A binder to this plasmid stabilization protein from Hyphomicrobiales faces a chemically mixed surface. The site is mostly helical, with a short stretch of strand, and it combines hydrophobic side chains with both basic and acidic ones. The problem is to cover the nonpolar parts while offering the charged groups partners to replace the water they lose.

Target sequence: MAAVVYSKRARADMLDLWLWIAEKNGPPIADTVIDRIEQRISSLERHPQMGPKRPDIARGARILVIERWLVLYTCDSDDVRIVRVIDGASDLRDIGWEE

The starting binder is a nanobody of 121 residues: QVQLVESGGGLVQPGGSLRLSCAASGIIFRFSDVGWYRQAPGKQRELVARSLSGGSTEYADSVKGRFTISRDNDKSTVYLQMNSLKPEDTAVYYCNIEQVYGGSLEYEESWGQGTQVTVSS

Residues are numbered sequentially along each chain, without an antibody numbering scheme. All structures and outcomes here are computed from models of the interface, and none is measured.

At the start, the binder's CDR1 loop sets Ile28 and Phe31 on a hydrophobic patch formed by target Met14, Leu15, Trp18, Leu19 and Ile34. In the same loop, Arg30 pairs with target Asp31, Asp35 and Glu38, and Asp33 with target Arg11. CDR3 lies along the target helix from Lys8 to Asp16. Each new design is made from, and compared with, the best so far, called the working design.

## Design 1: Y107W

Y107W enlarges a CDR3 tyrosine that has no settled contact with the target. The model says the edit leaves the interface about as strong as before, so the starting sequence remains the working design.

Trp107 rests against target Lys8, and binder Gly103 gains a backbone hydrogen bond to target Asp16. These added contacts bring no clear advantage here.

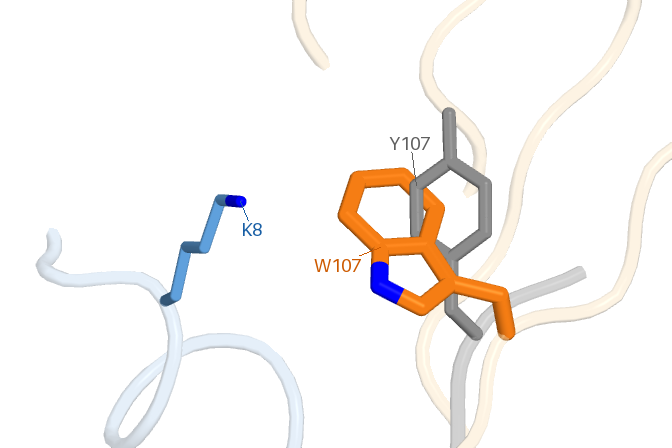
Y107W beside target Lys8, with the old side chain in gray, the new one in orange and the target in blue. Only one of the repeated predictions is pictured each time, with dashes for its possible hydrogen bonds; the text goes by what most predictions agree on, which may be fewer bonds.

## Design 2: G102P

G102P replaces a CDR3 glycine whose backbone hydrogen-bonds to target Asp16. Predicted binding is enhanced, and this becomes the working design.

Proline has no amide hydrogen to donate, and the bond gives way to packing against target Leu15 and Leu19. Binder Gln99 leaves target Leu15, but binder Ser56 gains a hydrogen bond to the backbone of target Val4, and binder Glu98 gains a salt bridge and a backbone hydrogen bond with target Arg11. The ring probably helps both by covering nonpolar surface and by stiffening the loop.

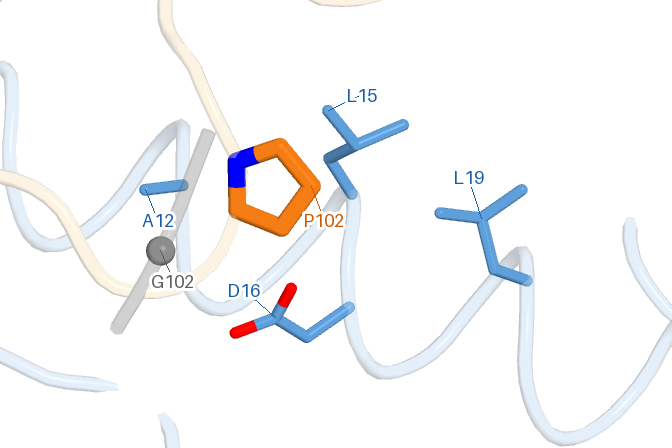
G102P with target Ala12, Leu15, Asp16 and Leu19.

## Design 3: D33S and P102G

D33S removes the carboxylate paired with target Arg11, while P102G removes the ring lying on target Leu15 and Leu19. Calculations indicate that the pair strongly disfavors complex formation, and neither edit is kept.

The model cannot place this binder reliably, so its contacts are unknown. Undoing the helpful proline is a likely cost, although the serine's share cannot be separated.

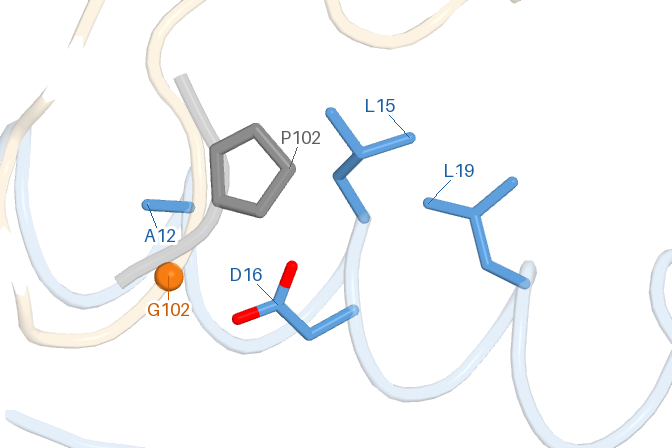
P102G with target Ala12, Leu15, Asp16 and Leu19.

## Design 4: D33S and L105F

D33S again shortens the partner of target Arg11, now with L105F, which enlarges a CDR3 leucine touching target Arg9 and Glu99. With these edits applied, binding is predicted to go down sharply, and the working design stands.

No dependable complex emerges. Serine may be too short to engage the arginine well, or the rigid phenyl ring may fit poorly among charged neighbors.

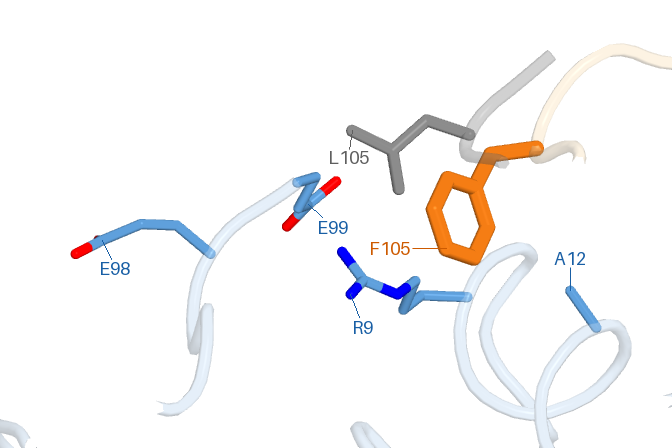
L105F with target Arg9, Ala12, Glu98 and Glu99.

## Design 5: F31L and S56G

F31L trims the ring seated among target Met14, Leu15, Trp18 and Ile34. S56G removes the CDR2 hydroxyl bonded to the backbone of target Val4. By the model's reckoning, the variant is a far weaker binder than the working design, and it is set aside.

Its position on the target is uncertain. Leucine probably fills the hydrophobic patch less completely than phenylalanine, and glycine has no side chain to reach the strand. Either could account for the loss.

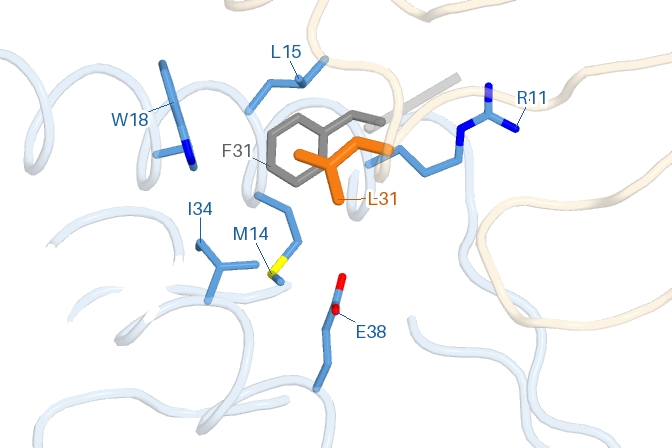
F31L with target Arg11, Met14, Leu15, Trp18, Ile34 and Glu38.

## Design 6: D33N and Y107F

D33N turns the carboxylate facing target Arg11 into a neutral amide. Y107F takes the hydroxyl from a ring that, in the working design, lies against target Lys8. This variant is a stronger predicted binder and becomes the working design.

Asn33 stays against target Arg11 without a salt bridge, Phe107 keeps the lysine contact, and the backbone of binder Phe31 gains a hydrogen bond to Arg11. A charge at position 33 thus appears dispensable, perhaps because binder Glu98 already pairs with that arginine. The gain cannot be assigned to either edit alone.

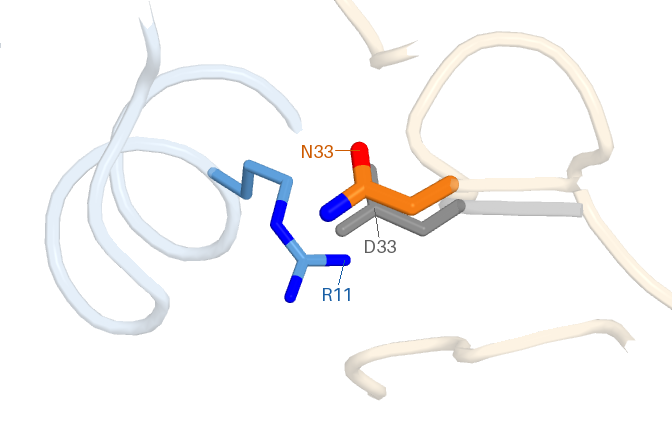
D33N beside target Arg11.

## Design 7: R30E and S32N

R30E reverses the charge of the arginine that pairs with target Asp31, Asp35 and Glu38 and leans on Ile34. S32N enlarges a serine that only grazes target Arg11. The model says these edits greatly weaken the interface, and both are dropped.

No trustworthy arrangement is found. Repulsion between the new glutamate and the target's acidic cluster is the most plausible cause, though Asn32 may contribute.

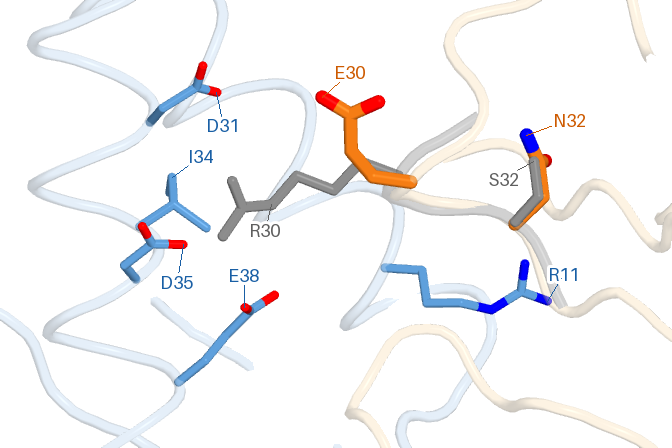
R30E and S32N laid onto the earlier design's pose, with target Arg11, Asp31, Ile34, Asp35 and Glu38.

## Design 8: L105G and F107W

L105G removes the side chain resting on target Arg9, and F107W broadens the ring on target Lys8. Computed binding is enhanced, and both edits pass into the working design.

Gly105 only skims target Lys8, Arg9 and Ala12, while Trp107 packs against Lys8. An indole offers a wide face to lysine's aliphatic chain, and glycine may let the loop settle around it. Tryptophan made little difference in design 1, so the benefit may come from the glycine or depend on the changed surroundings.

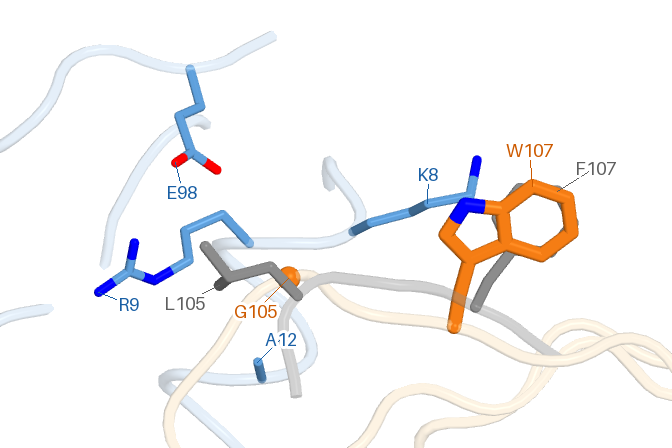
L105G and F107W with target Lys8, Arg9, Ala12 and Glu98.

## Design 9: G54S and Y101L

G54S adds a side chain where CDR2 brushes target Tyr6. Y101L replaces a CDR3 tyrosine in faint contact with target Ala12 and Leu15. Calculations indicate that the pair strongly disfavors complex formation, so the working design is unchanged.

Ser54 finds no lasting partner, and Leu101 is as peripheral as the tyrosine was. The larger losses lie elsewhere: binder Phe31 gives up its hydrogen bond to target Arg11 and its contact with Ile34, and binder Leu52 leaves target Val5. One or both of the replaced residues may help shape the loops.

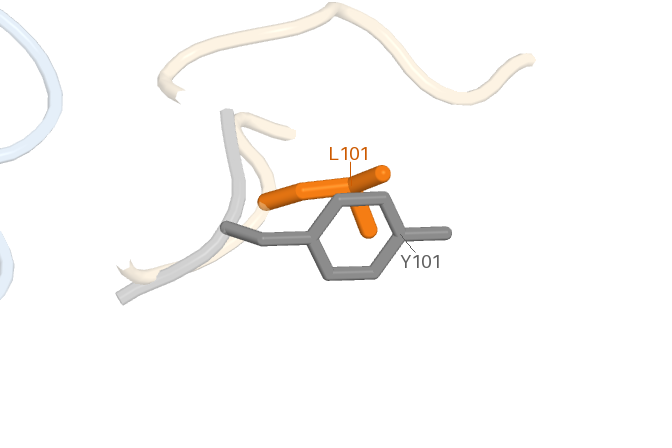
Y101L, with no target residue near enough to be drawn.

## Design 10: V100P

V100P replaces a CDR3 valine nestled against target Lys8, Arg11 and Ala12. With this edit applied, binding is expected to go down, and the valine stays.

Pro100 sits against target Ala12 and Leu15, while binder Trp107 gains contact with target Arg11 and a hydrogen bond to the backbone of Lys8. In exchange, binder Ile28 loses target Leu19, binder Phe31 its hydrogen bond to target Arg11, and binder Leu52 its hold on target Val5. Proline here seems to reseat CDR3 at the expense of the other loops.

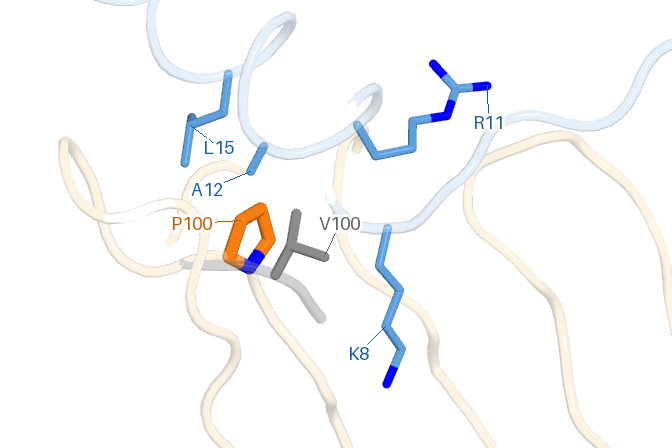
V100P with target Lys8, Arg11, Ala12 and Leu15.

## Design 11: G54S and V100P

G54S alters the glycine just touching target Tyr6, and V100P again replaces the valine on target Lys8, Arg11 and Ala12. By the model's reckoning, this is a weaker binder than the working design, and it is not adopted.

The gains and losses of design 10 recur. In addition, Ser54 grazes target Arg11 and binder Ser53 hydrogen-bonds to it. The repeated pattern suggests that the proline dominates and that the extra bond does not compensate.

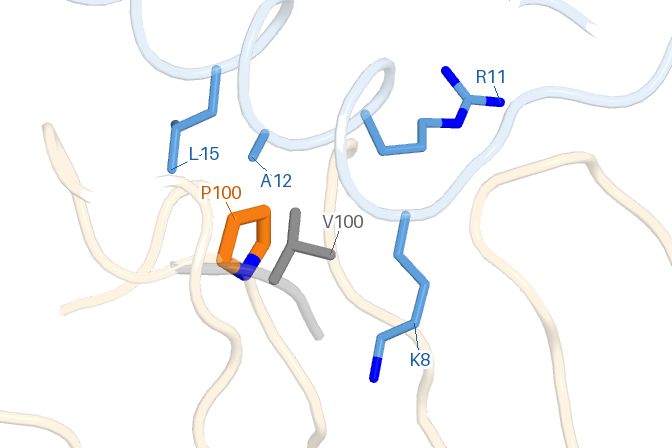
V100P in the double variant, with target Lys8, Arg11, Ala12 and Leu15.

## Design 12: L52T and G54S

L52T puts a shorter, more polar residue in place of the leucine on target Val5, and G54S changes the glycine near target Tyr6. The variant is a much weaker predicted binder than the working design and is discarded.

Ser54 now packs against Tyr6, but Thr52 makes no consistent contact. Threonine probably lacks the nonpolar reach to meet the strand, although serine may also disturb a turn suited to glycine.

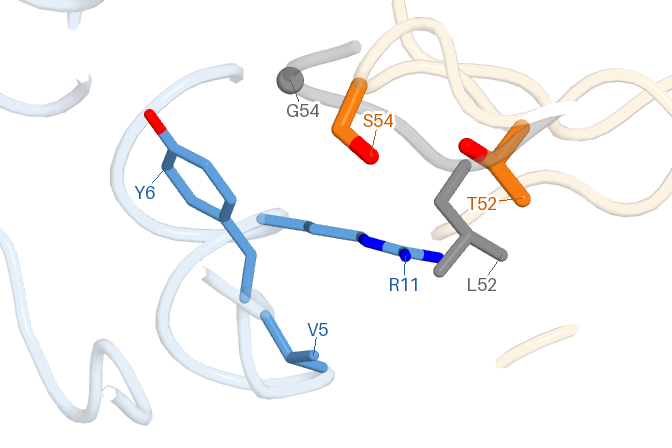
G54S and L52T with target Val5, Tyr6 and Arg11.

## Design 13: E98K and V100I

E98K reverses the charge of the binder glutamate that pairs with target Lys8 and Arg11 and makes a backbone hydrogen bond to the latter. V100I enlarges the valine against those same residues and Ala12. The model says the edits severely weaken the interface, and neither is retained.

The binding geometry is unresolved. A lysine facing this basic patch is likely to be repelled, and any crowding by isoleucine cannot be judged separately.

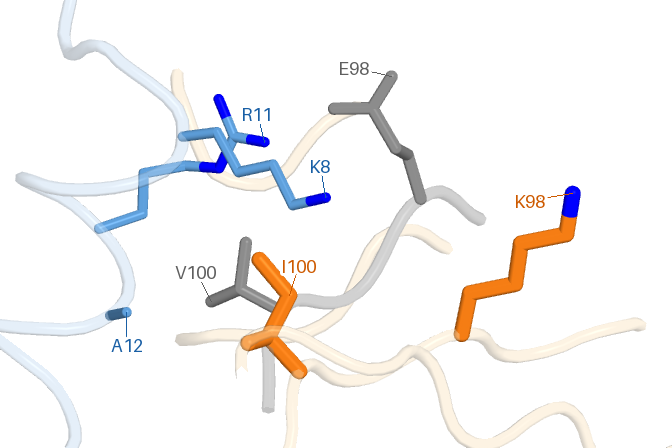
V100I and E98K with target Lys8, Arg11 and Ala12.

## Design 14: F31L and G105I

F31L shrinks the residue that covers target Met14, Leu15, Trp18 and Ile34 and bonds through its backbone to Arg11. G105I adds branched bulk where glycine skims target Lys8, Arg9 and Ala12. Modelled binding is greatly diminished, and the working design stands.

As in design 5, the model settles on no clear complex. The shared F31L edit points to a need for the aromatic ring, but it is never tested alone, and isoleucine could also strain CDR3.

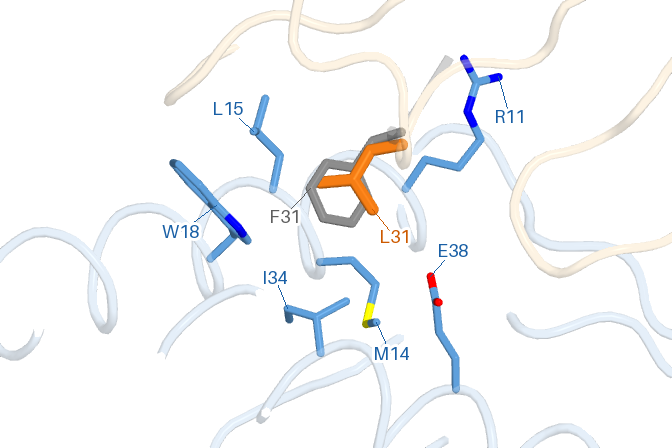
F31L amid target Arg11, Met14, Leu15, Trp18, Ile34 and Glu38.

## Design 15: N33S and L52R

N33S shortens an asparagine that by now only brushes target Arg11, and L52R puts a charge in place of the leucine on target Val5. Calculations indicate that the pair disfavors complex formation, so it is not carried forward.

Ser33 keeps the light arginine contact. Arg52 finds no stable partner, and binder Ser56 loses its hydrogen bond to target Val4. The cost therefore seems to lie at the strand, where a charged group is a poor match for valine.

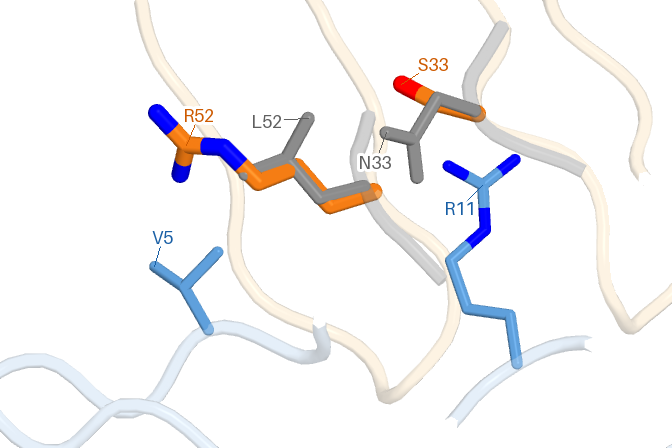
L52R and N33S with target Val5 and Arg11.

## Design 16: R30L and S53P

R30L substitutes a hydrocarbon side chain for the arginine that meets target Asp31, Ile34, Asp35 and Glu38. S53P replaces a CDR2 serine lying against target Arg11. With both applied, predicted binding falls steeply, and the working design is kept.

The complex is too uncertain for contacts to be read. Leucine cannot form salt bridges, so this result, like design 7, is consistent with a need for positive charge at position 30. Proline may also distort CDR2.

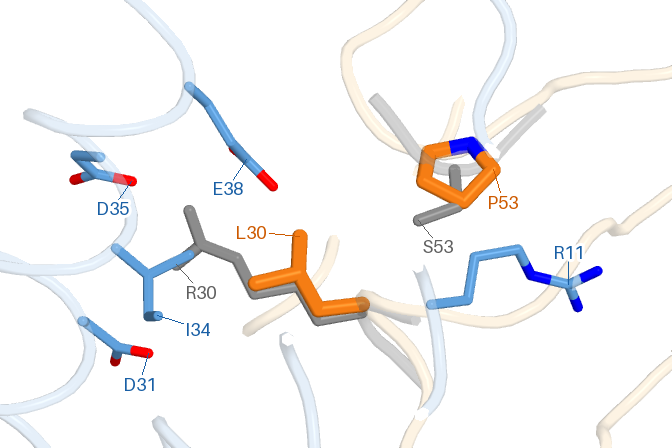
R30L and S53P laid onto the earlier design's pose, with target Arg11, Asp31, Ile34, Asp35 and Glu38.

## The resulting binder

The best overall is design 8, which differs from the start by D33N, G102P, L105G and Y107W. It is predicted to bind far better than the starting nanobody, although confidence in its modelled interface is only moderate.

Final sequence: QVQLVESGGGLVQPGGSLRLSCAASGIIFRFSNVGWYRQAPGKQRELVARSLSGGSTEYADSVKGRFTISRDNDKSTVYLQMNSLKPEDTAVYYCNIEQVYPGSGEWEESWGQGTQVTVSS

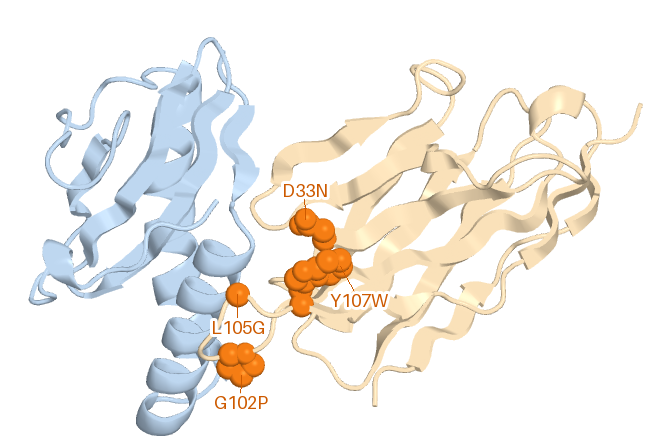
The whole final complex, with the target in pale blue, the binder in pale orange and the side chains that differ from the start as orange spheres.

The predictions favor a binder that covers the target's hydrophobic patch and meets each charged region with the opposite charge. On the binder, that means an aliphatic Ile28, an aromatic Phe31 and the ring of Pro102 around target Leu15, with G102P the only edit computed to help on its own. Binder Arg30 answers target Asp31, Asp35 and Glu38, while binder Glu98 answers target Lys8 and Arg11, supported by packing from binder Val100 and Trp107. At the strand, the models favor nonpolar Leu52 on target Val5 and the Ser56 hydroxyl on the backbone of target Val4. A neutral amide serves at binder position 33, and position 105 needs no side chain. Binder framework Asp74 remains near the like charge of target Asp31, a possible cost that is untested.

The predictions disfavor proline at binder position 100. On the less direct evidence of paired edits, they also disfavor losing the positive charge at 30, reversing the charge at 98, shrinking the ring at 31 and placing polar or charged residues at 52. Even lightly engaged positions such as 54 and 101 call for care, since a change in one loop can cost contacts in another.